# Side-chain changes in a minibinder for the phosphatase KdsC

The target was KdsC, the 3-deoxy-D-manno-octulosonate 8-phosphate phosphatase of *Negativicoccus succinicivorans*. The site was a largely helical surface that mixed aliphatic and aromatic side chains with charged ones.

Target sequence: MADIKKLKLLVFDVDGTLTPATIEIGNDGELAKSFSVRDGLAMALAPYAGLKIALLTGRSSKITQHRGEELKVAFCRQGVQNKVAELSQIIAEEGWSWEEIGYMGDDLNDLGVLARVGFAAAPADAALEVQDCADWIASRNGGDGAAREWIEMVLKAQGRWDELVQFYKNQSSEESV

Starting binder, 72 residues: SEEAYEEFREEAEAILAEAEESGSGDFDEYLEEILDAFLDFEDRNDEEYEPAAAQLILEAWLRIEELEEAAQ

Folding the sequences together gives this model.
Amino acid sequence: MADIKKLKLLVFDVDGTLTPATIEIGNDGELAKSFSVRDGLAMALAPYAGLKIALLTGRSSKITQHRGEELKVAFCRQGVQNKVAELSQIIAEEGWSWEEIGYMGDDLNDLGVLARVGFAAAPADAALEVQDCADWIASRNGGDGAAREWIEMVLKAQGRWDELVQFYKNQSSEESV
Amino acid sequence: SEEAYEEFREEAEAILAEAEESGSGDFDEYLEEILDAFLDFEDRNDEEYEPAAAQLILEAWLRIEELEEAAQ
């Protein structure tokens, strides 16, 4: 049984997970990616609650690089041919275990890593085989809040959402003796 | 720095005030402006005010979502 409370890193595929399942392609390659601002907000806030974020994708894109940099994700790995091998390196370097890793993906090329992580998640419009493999399926589609939904659920389950709210209440109290 | 945090706080509150006064508009744009302000604050801050800024952006985010639901 997957243990949400052990998760330290949430890893996301990009195309079809952080973006819709469509790709805009021109003569010179990919034209654009459409990211959800609400996913971005959740990904930017998660580190402050102790939950690290990674992007892990087989495709290489300057757009993905820019998004990962602006959100200051802990890891942004592109051009990855073997997602399990790449994630194994991160896990070893950080001293983590597979039980401490969550992964959200949407298509058949994610099945190997989804079978290995401690928590497998999928957006609502993921391939049926991915949905069958997932521990949890979002109610929202990829690129439309699925990542935000998962991050919020994990932080709430870990009690970290309440810690953010509690810190604010303490800071609003300026009484001291 | 305290100066960076105060600039972020003032910008976030101005965005919220605009969203509250309009009661409509493009709520994704308000959220994007708030996120951009937070990311800019992070670039200029020495970690001291980051927890306070994170809570402020969370409250602003939830408040804008409430306005969005009310407008539907």

All structures and binding outcomes were computational estimates, and none was measured.

The binder met the target through its second and third helices. Each step changed the running best, which was replaced only when predicted binding improved.

## Step 1: Aspartate in place of Glu42, glutamine in place of Glu50

The binder's Glu42 formed a hydrogen bond to target Tyr48 and a salt bridge to target Lys72, while its Glu50 rested against the same tyrosine. With aspartate and glutamine in their places, predicted binding was weaker than for the starting design. The variant could not be positioned reliably, and this step alone could not separate the two changes.

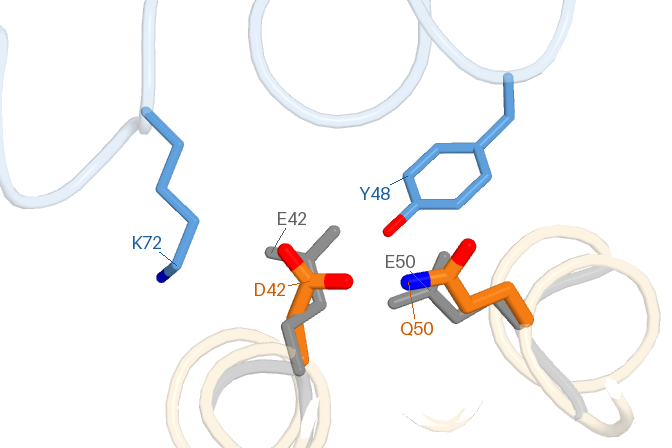
Aspartate and glutamine in place of Glu42 and Glu50, laid onto the earlier pose, with old side chains gray, new ones orange, and target Tyr48 and Lys72 blue. In every panel, a dashed line is a polar contact in that particular model; the text counts only contacts that most of the models share.

## Step 2: Glutamine in place of Glu50

Glutamine alone replaced the binder's Glu50, beside target Tyr48. For this variant, predicted affinity improved, and it became the running best. Gln50 kept the packing and added a hydrogen bond to Tyr48, although binder Ile57 lost contact with target Leu41. A neutral amide probably suited the ring better than a carboxylate. The result also implicated Asp42 in the preceding decline.

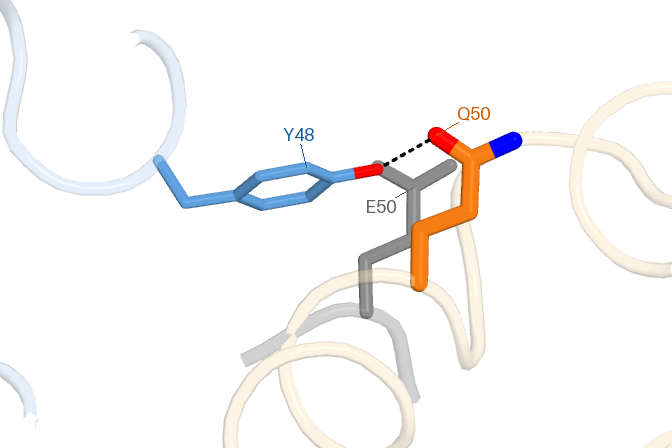
Glutamine in place of Glu50, beside target Tyr48.

## Step 3: Tyrosine in place of Gln55

The binder's Gln55 lay against target Phe167 and Tyr168. With tyrosine there, computed binding went down. The ring touched target Leu164 and Phe167 but not Tyr168, and binder Gln50 lost its hydrogen bond. The added bulk may have shifted the helix.

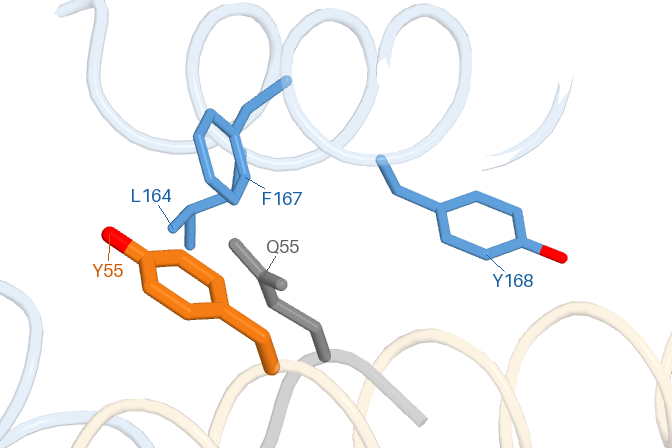
Tyrosine in place of Gln55, near target Leu164, Phe167 and Tyr168.

## Step 4: Serine in place of Gln50

The binder's Gln50 both packed against and hydrogen-bonded to target Tyr48. Relative to the running best, serine made the modelled interaction weaker. It only grazed the tyrosine and was probably too short, a loss that new packing by binder Tyr49, Pro51 and Ile57 did not offset.

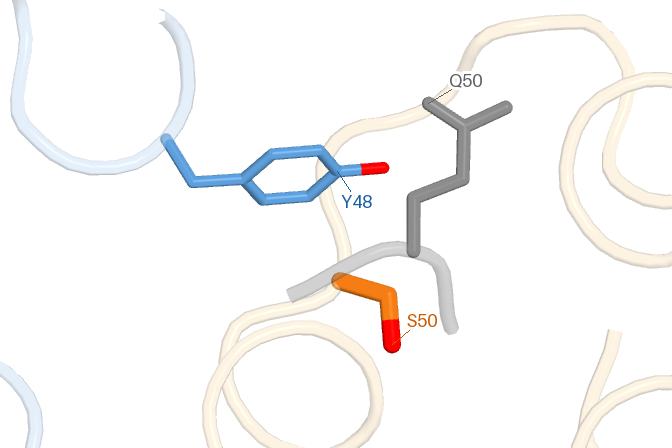
Serine in place of Gln50, beside target Tyr48.

## Step 5: Tyrosine in place of Pro51, alanine in place of Gln55

The binder's Pro51 scarcely reached target Tyr48, and its Gln55 touched target Phe167 and Tyr168. With tyrosine and alanine installed, predicted binding was stronger than for the running best, and both were carried forward.

Tyr51 lay against target Tyr48, Leu164 and Phe167, while Ala55 fitted against target Leu164, Phe167 and Tyr168. The pair plausibly covered this hydrophobic patch more closely, but neither change could be credited separately.

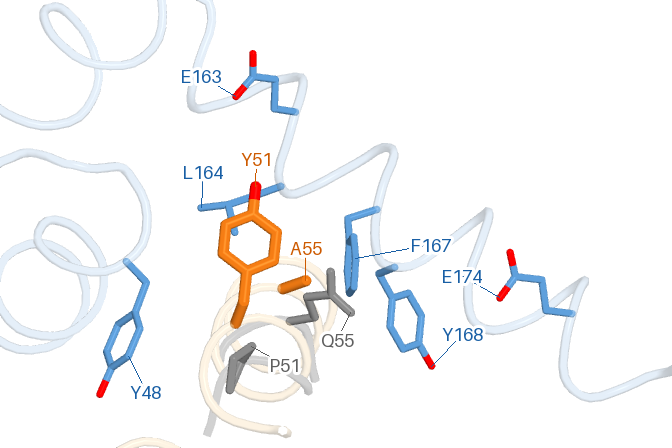
Tyrosine and alanine in place of Pro51 and Gln55, near target Tyr48, Leu164, Phe167 and Tyr168.

## Step 6: Glutamate in place of Ala54

The binder's Ala54 sat against target Tyr48. For the glutamate variant, predicted affinity declined sharply, and no dependable bound arrangement emerged. A longer, charged side chain probably could not fit where a methyl group had been.

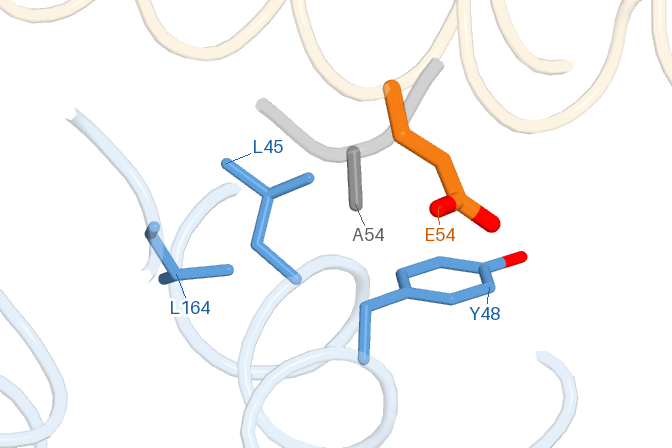
Glutamate in place of Ala54, near target Leu45, Tyr48 and Leu164.

## Step 7: Methionine in place of Phe8

Phe8, in the binder's first helix, had no consistent contact with the target. With methionine there, computed binding went up greatly, and the change was kept.

Met8 made no consistent contact either, but binder Ala52 now touched target Phe167, and binder Leu62 reached target Trp161. The flexible side chain may have let the binder's helices settle differently, though the contacts did not establish a mechanism.

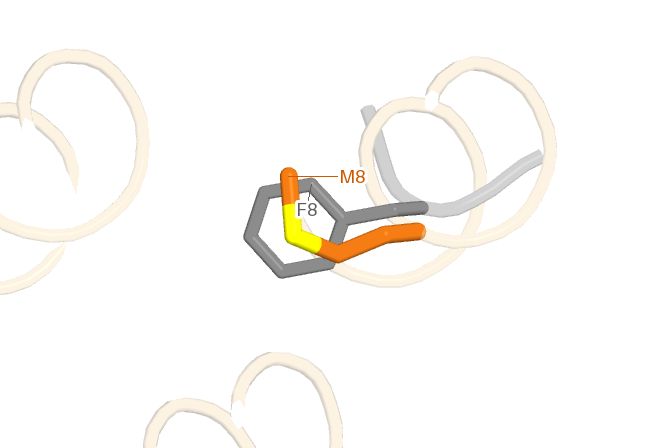
Methionine in place of Phe8, with no target residue near enough to draw.

## Step 8: Aspartate in place of Glu42, glutamine in place of Glu65

The binder's Glu42 engaged target Tyr48 and Lys72, and its Glu65 formed salt bridges with target Arg38 and Arg148. Relative to the running best, aspartate and glutamine together made the predicted interaction far weaker. The binder's placement became uncertain. Shortening one acid and neutralizing the other could both have contributed.

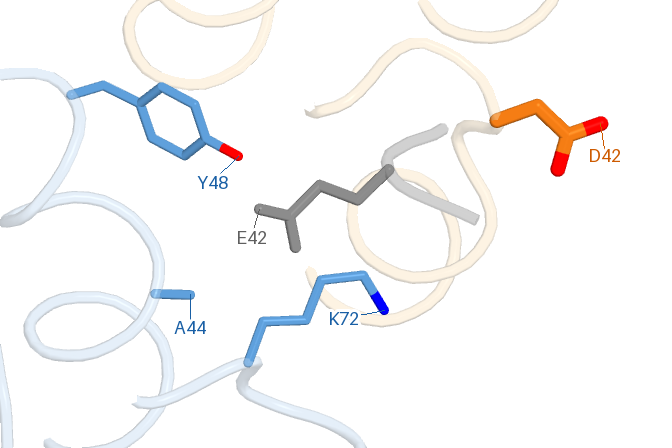
Aspartate in place of Glu42, laid onto the earlier pose near target Ala44, Tyr48 and Lys72.

## Step 9: Arginine in place of Ala55

The binder's Ala55 nestled against target Leu164, Phe167 and Tyr168. With arginine in place, modelled binding was far weaker than for the running best. Of those partners only Tyr168 remained, and binder Ala52 also lost target Phe167. As with tyrosine earlier, a large side chain seemed to suit this position poorly.

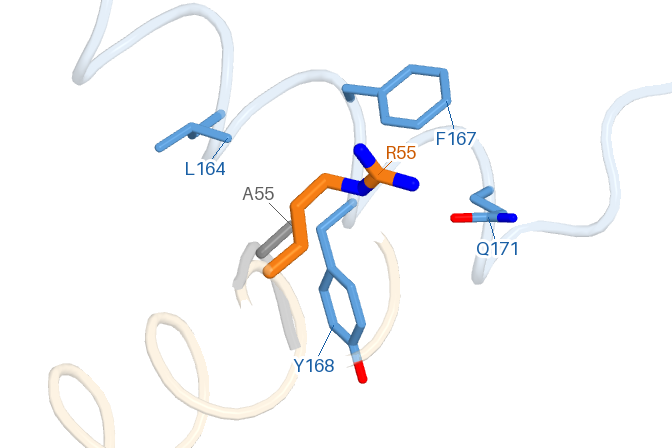
Arginine in place of Ala55, near target Leu164, Phe167, Tyr168 and Gln171.

## Step 10: Tyrosine in place of Glu42, asparagine in place of Leu58

The binder's Glu42 contacted target Tyr48 and Lys72, while its Leu58 lay among target Leu45, Trp161 and Leu164. For the variant with tyrosine and asparagine, predicted affinity declined steeply, leaving no trustworthy model of the complex. A polar amide among hydrophobic residues was probably costly, but its effect could not be separated from that of Tyr42.

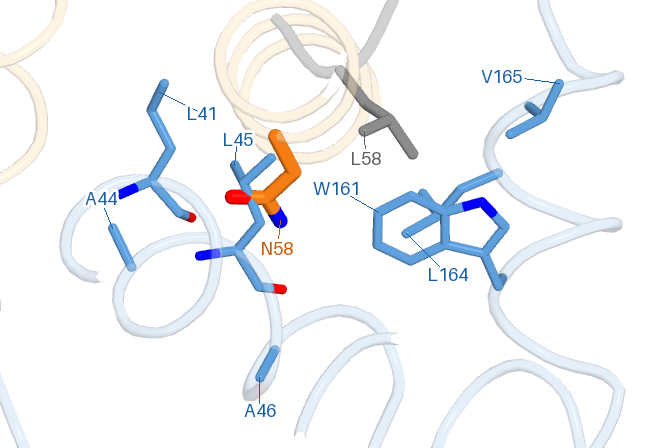
Asparagine in place of Leu58, laid onto the earlier pose near target Leu45, Trp161 and Leu164.

## Step 11: Lysine in place of Glu42, aspartate in place of Glu65

The binder's Glu42 hydrogen-bonded to target Tyr48, and its Glu65 paired with target Arg38 and Arg148. With lysine and aspartate substituted, computed binding went down markedly.

Lys42 still touched target Tyr48 and Lys72, but its hydrogen bond went to the backbone of target Ala44. Asp65 kept only the Arg38 bridge, and binder Ile57 lost target Leu45. Repulsion between the lysines and the shorter reach of aspartate were both possible causes.

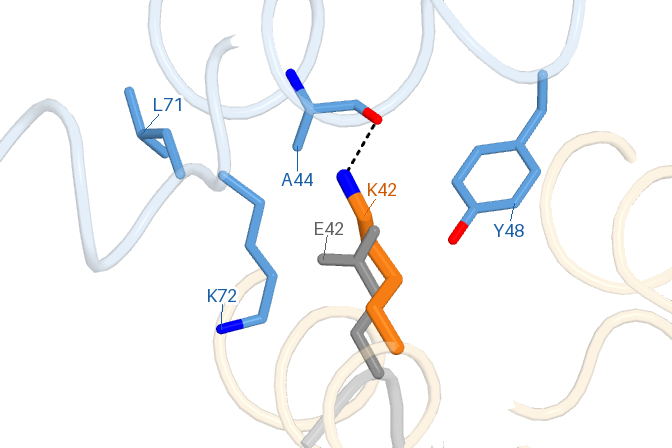
Lysine in place of Glu42, near target Ala44, Tyr48, Leu71 and Lys72.

## Step 12: Glutamate in place of Tyr51

The binder's Tyr51 covered target Leu164 and Phe167. Relative to the running best, glutamate made the predicted interaction much weaker. It touched only Phe167, suggesting that this nonpolar surface favored a broad ring over a charged group.

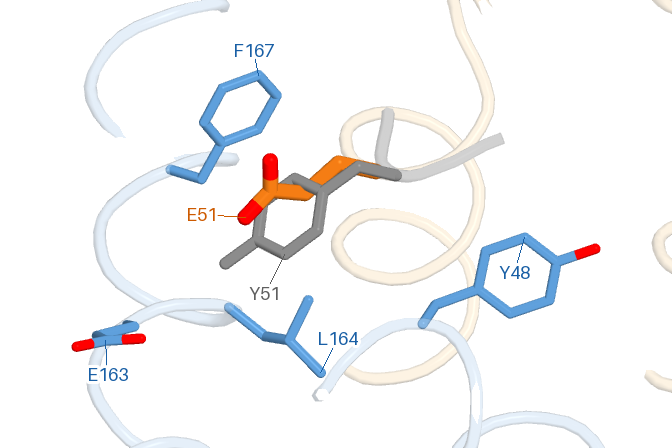
Glutamate in place of Tyr51, near target Tyr48, Glu163, Leu164 and Phe167.

## Step 13: Isoleucine in place of Leu58, aspartate in place of Glu65

The binder's Leu58 touched target Leu45, Trp161 and Leu164, and its Glu65 bridged target Arg38 and Arg148. With isoleucine and aspartate in place, expected binding was far weaker than for the running best. Ile58 lost Leu164, whereas Asp65 retained both salt bridges. Altered branching or a shorter acid may have spoiled the fit, but the modest contact loss did not fully explain so large a decline.

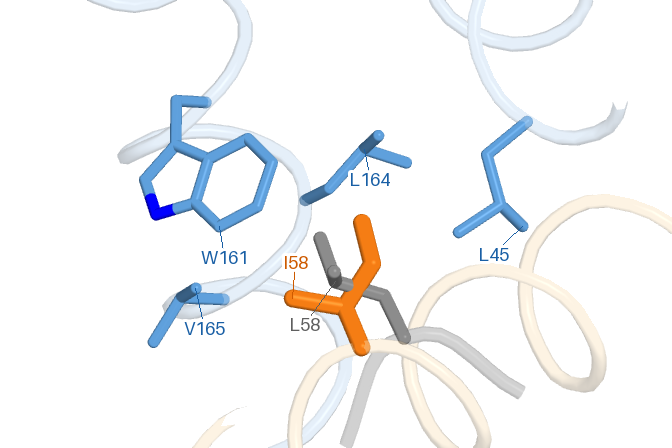
Isoleucine in place of Leu58, near target Leu45, Trp161, Leu164 and Val165.

## Step 14: Glutamine in place of Glu65

Glutamine alone replaced the binder's Glu65, the partner of target Arg38 and Arg148. For this variant, predicted affinity declined sharply, and the binding geometry was unresolved. Because glutamine is nearly the same size as glutamate, the missing negative charge was the likely reason.

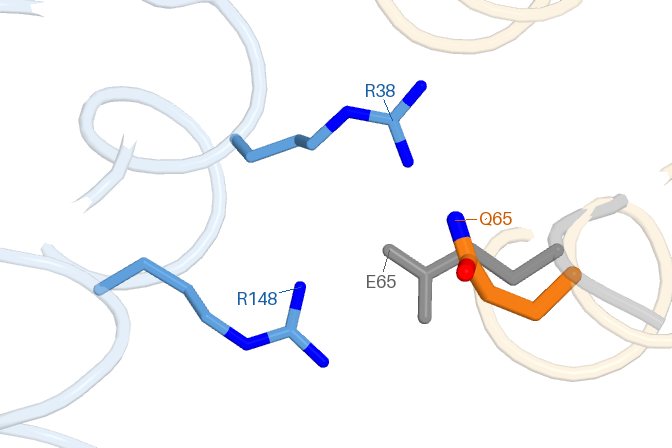
Glutamine in place of Glu65, laid onto the earlier pose near target Arg38 and Arg148.

## Step 15: Tyrosine in place of Asp28

The binder's Asp28 touched target Val37 and formed a salt bridge with target Arg38. With tyrosine there, computed binding went down steeply, and no reliable placement was found. Lost charge pairing, added bulk or both may have been responsible.

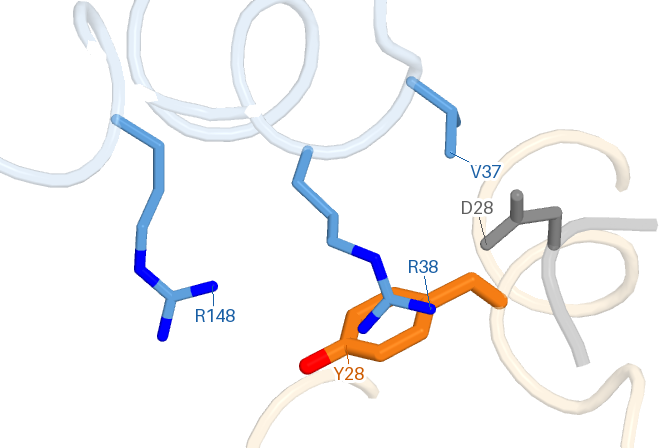
Tyrosine in place of Asp28, laid onto the earlier pose near target Val37, Arg38 and Arg148.

## The design with Met8, Gln50, Tyr51 and Ala55

The best design overall carried methionine in place of Phe8, glutamine in place of Glu50, tyrosine in place of Pro51 and alanine in place of Gln55. Its interface was confidently modelled, and its predicted binding was far stronger than that of the starting design.

Final sequence: SEEAYEEMREEAEAILAEAEESGSGDFDEYLEEILDAFLDFEDRNDEEYQYAAAALILEAWLRIEELEEAAQ

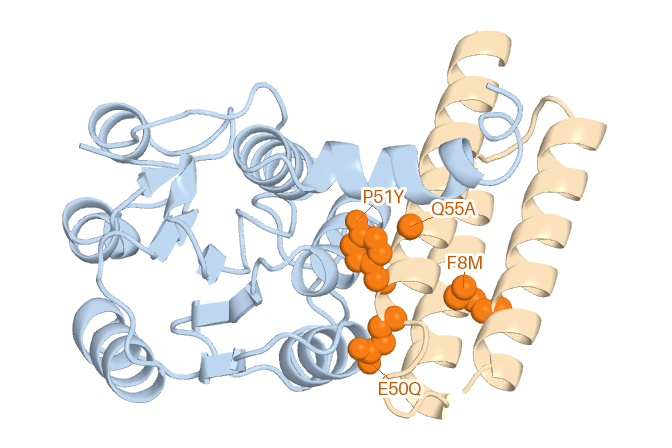
The final complex, with the target pale blue, the binder pale orange and the changed side chains as orange spheres.

The predictions favored a hydrophobic face flanked by acids. Binder Leu31, Leu35, Phe38 and Trp61, which were never varied, covered the target helix running from Val37 to Tyr48. Against the patch around target Leu164 and Phe167, the preferred binder combined an aromatic ring at position 51, a small residue at 55 and leucine at 58. Beside target Tyr48, it had glutamate at 42, alanine at 54 and glutamine at 50, although the glutamine's hydrogen bond was absent from the final model. Binder Asp28 and Glu65 supplied negative charge to target Arg38, with Glu65 also reaching target Arg148. Away from the interface, methionine was favored over phenylalanine at binder position 8.

The predictions disfavored bulky residues at binder position 55, glutamate at 51 or 54, serine at 50, and loss of the acid at 28 or 65. Every replacement of binder Glu42 or Leu58 also accompanied weaker predicted binding, although each was tested alongside another change.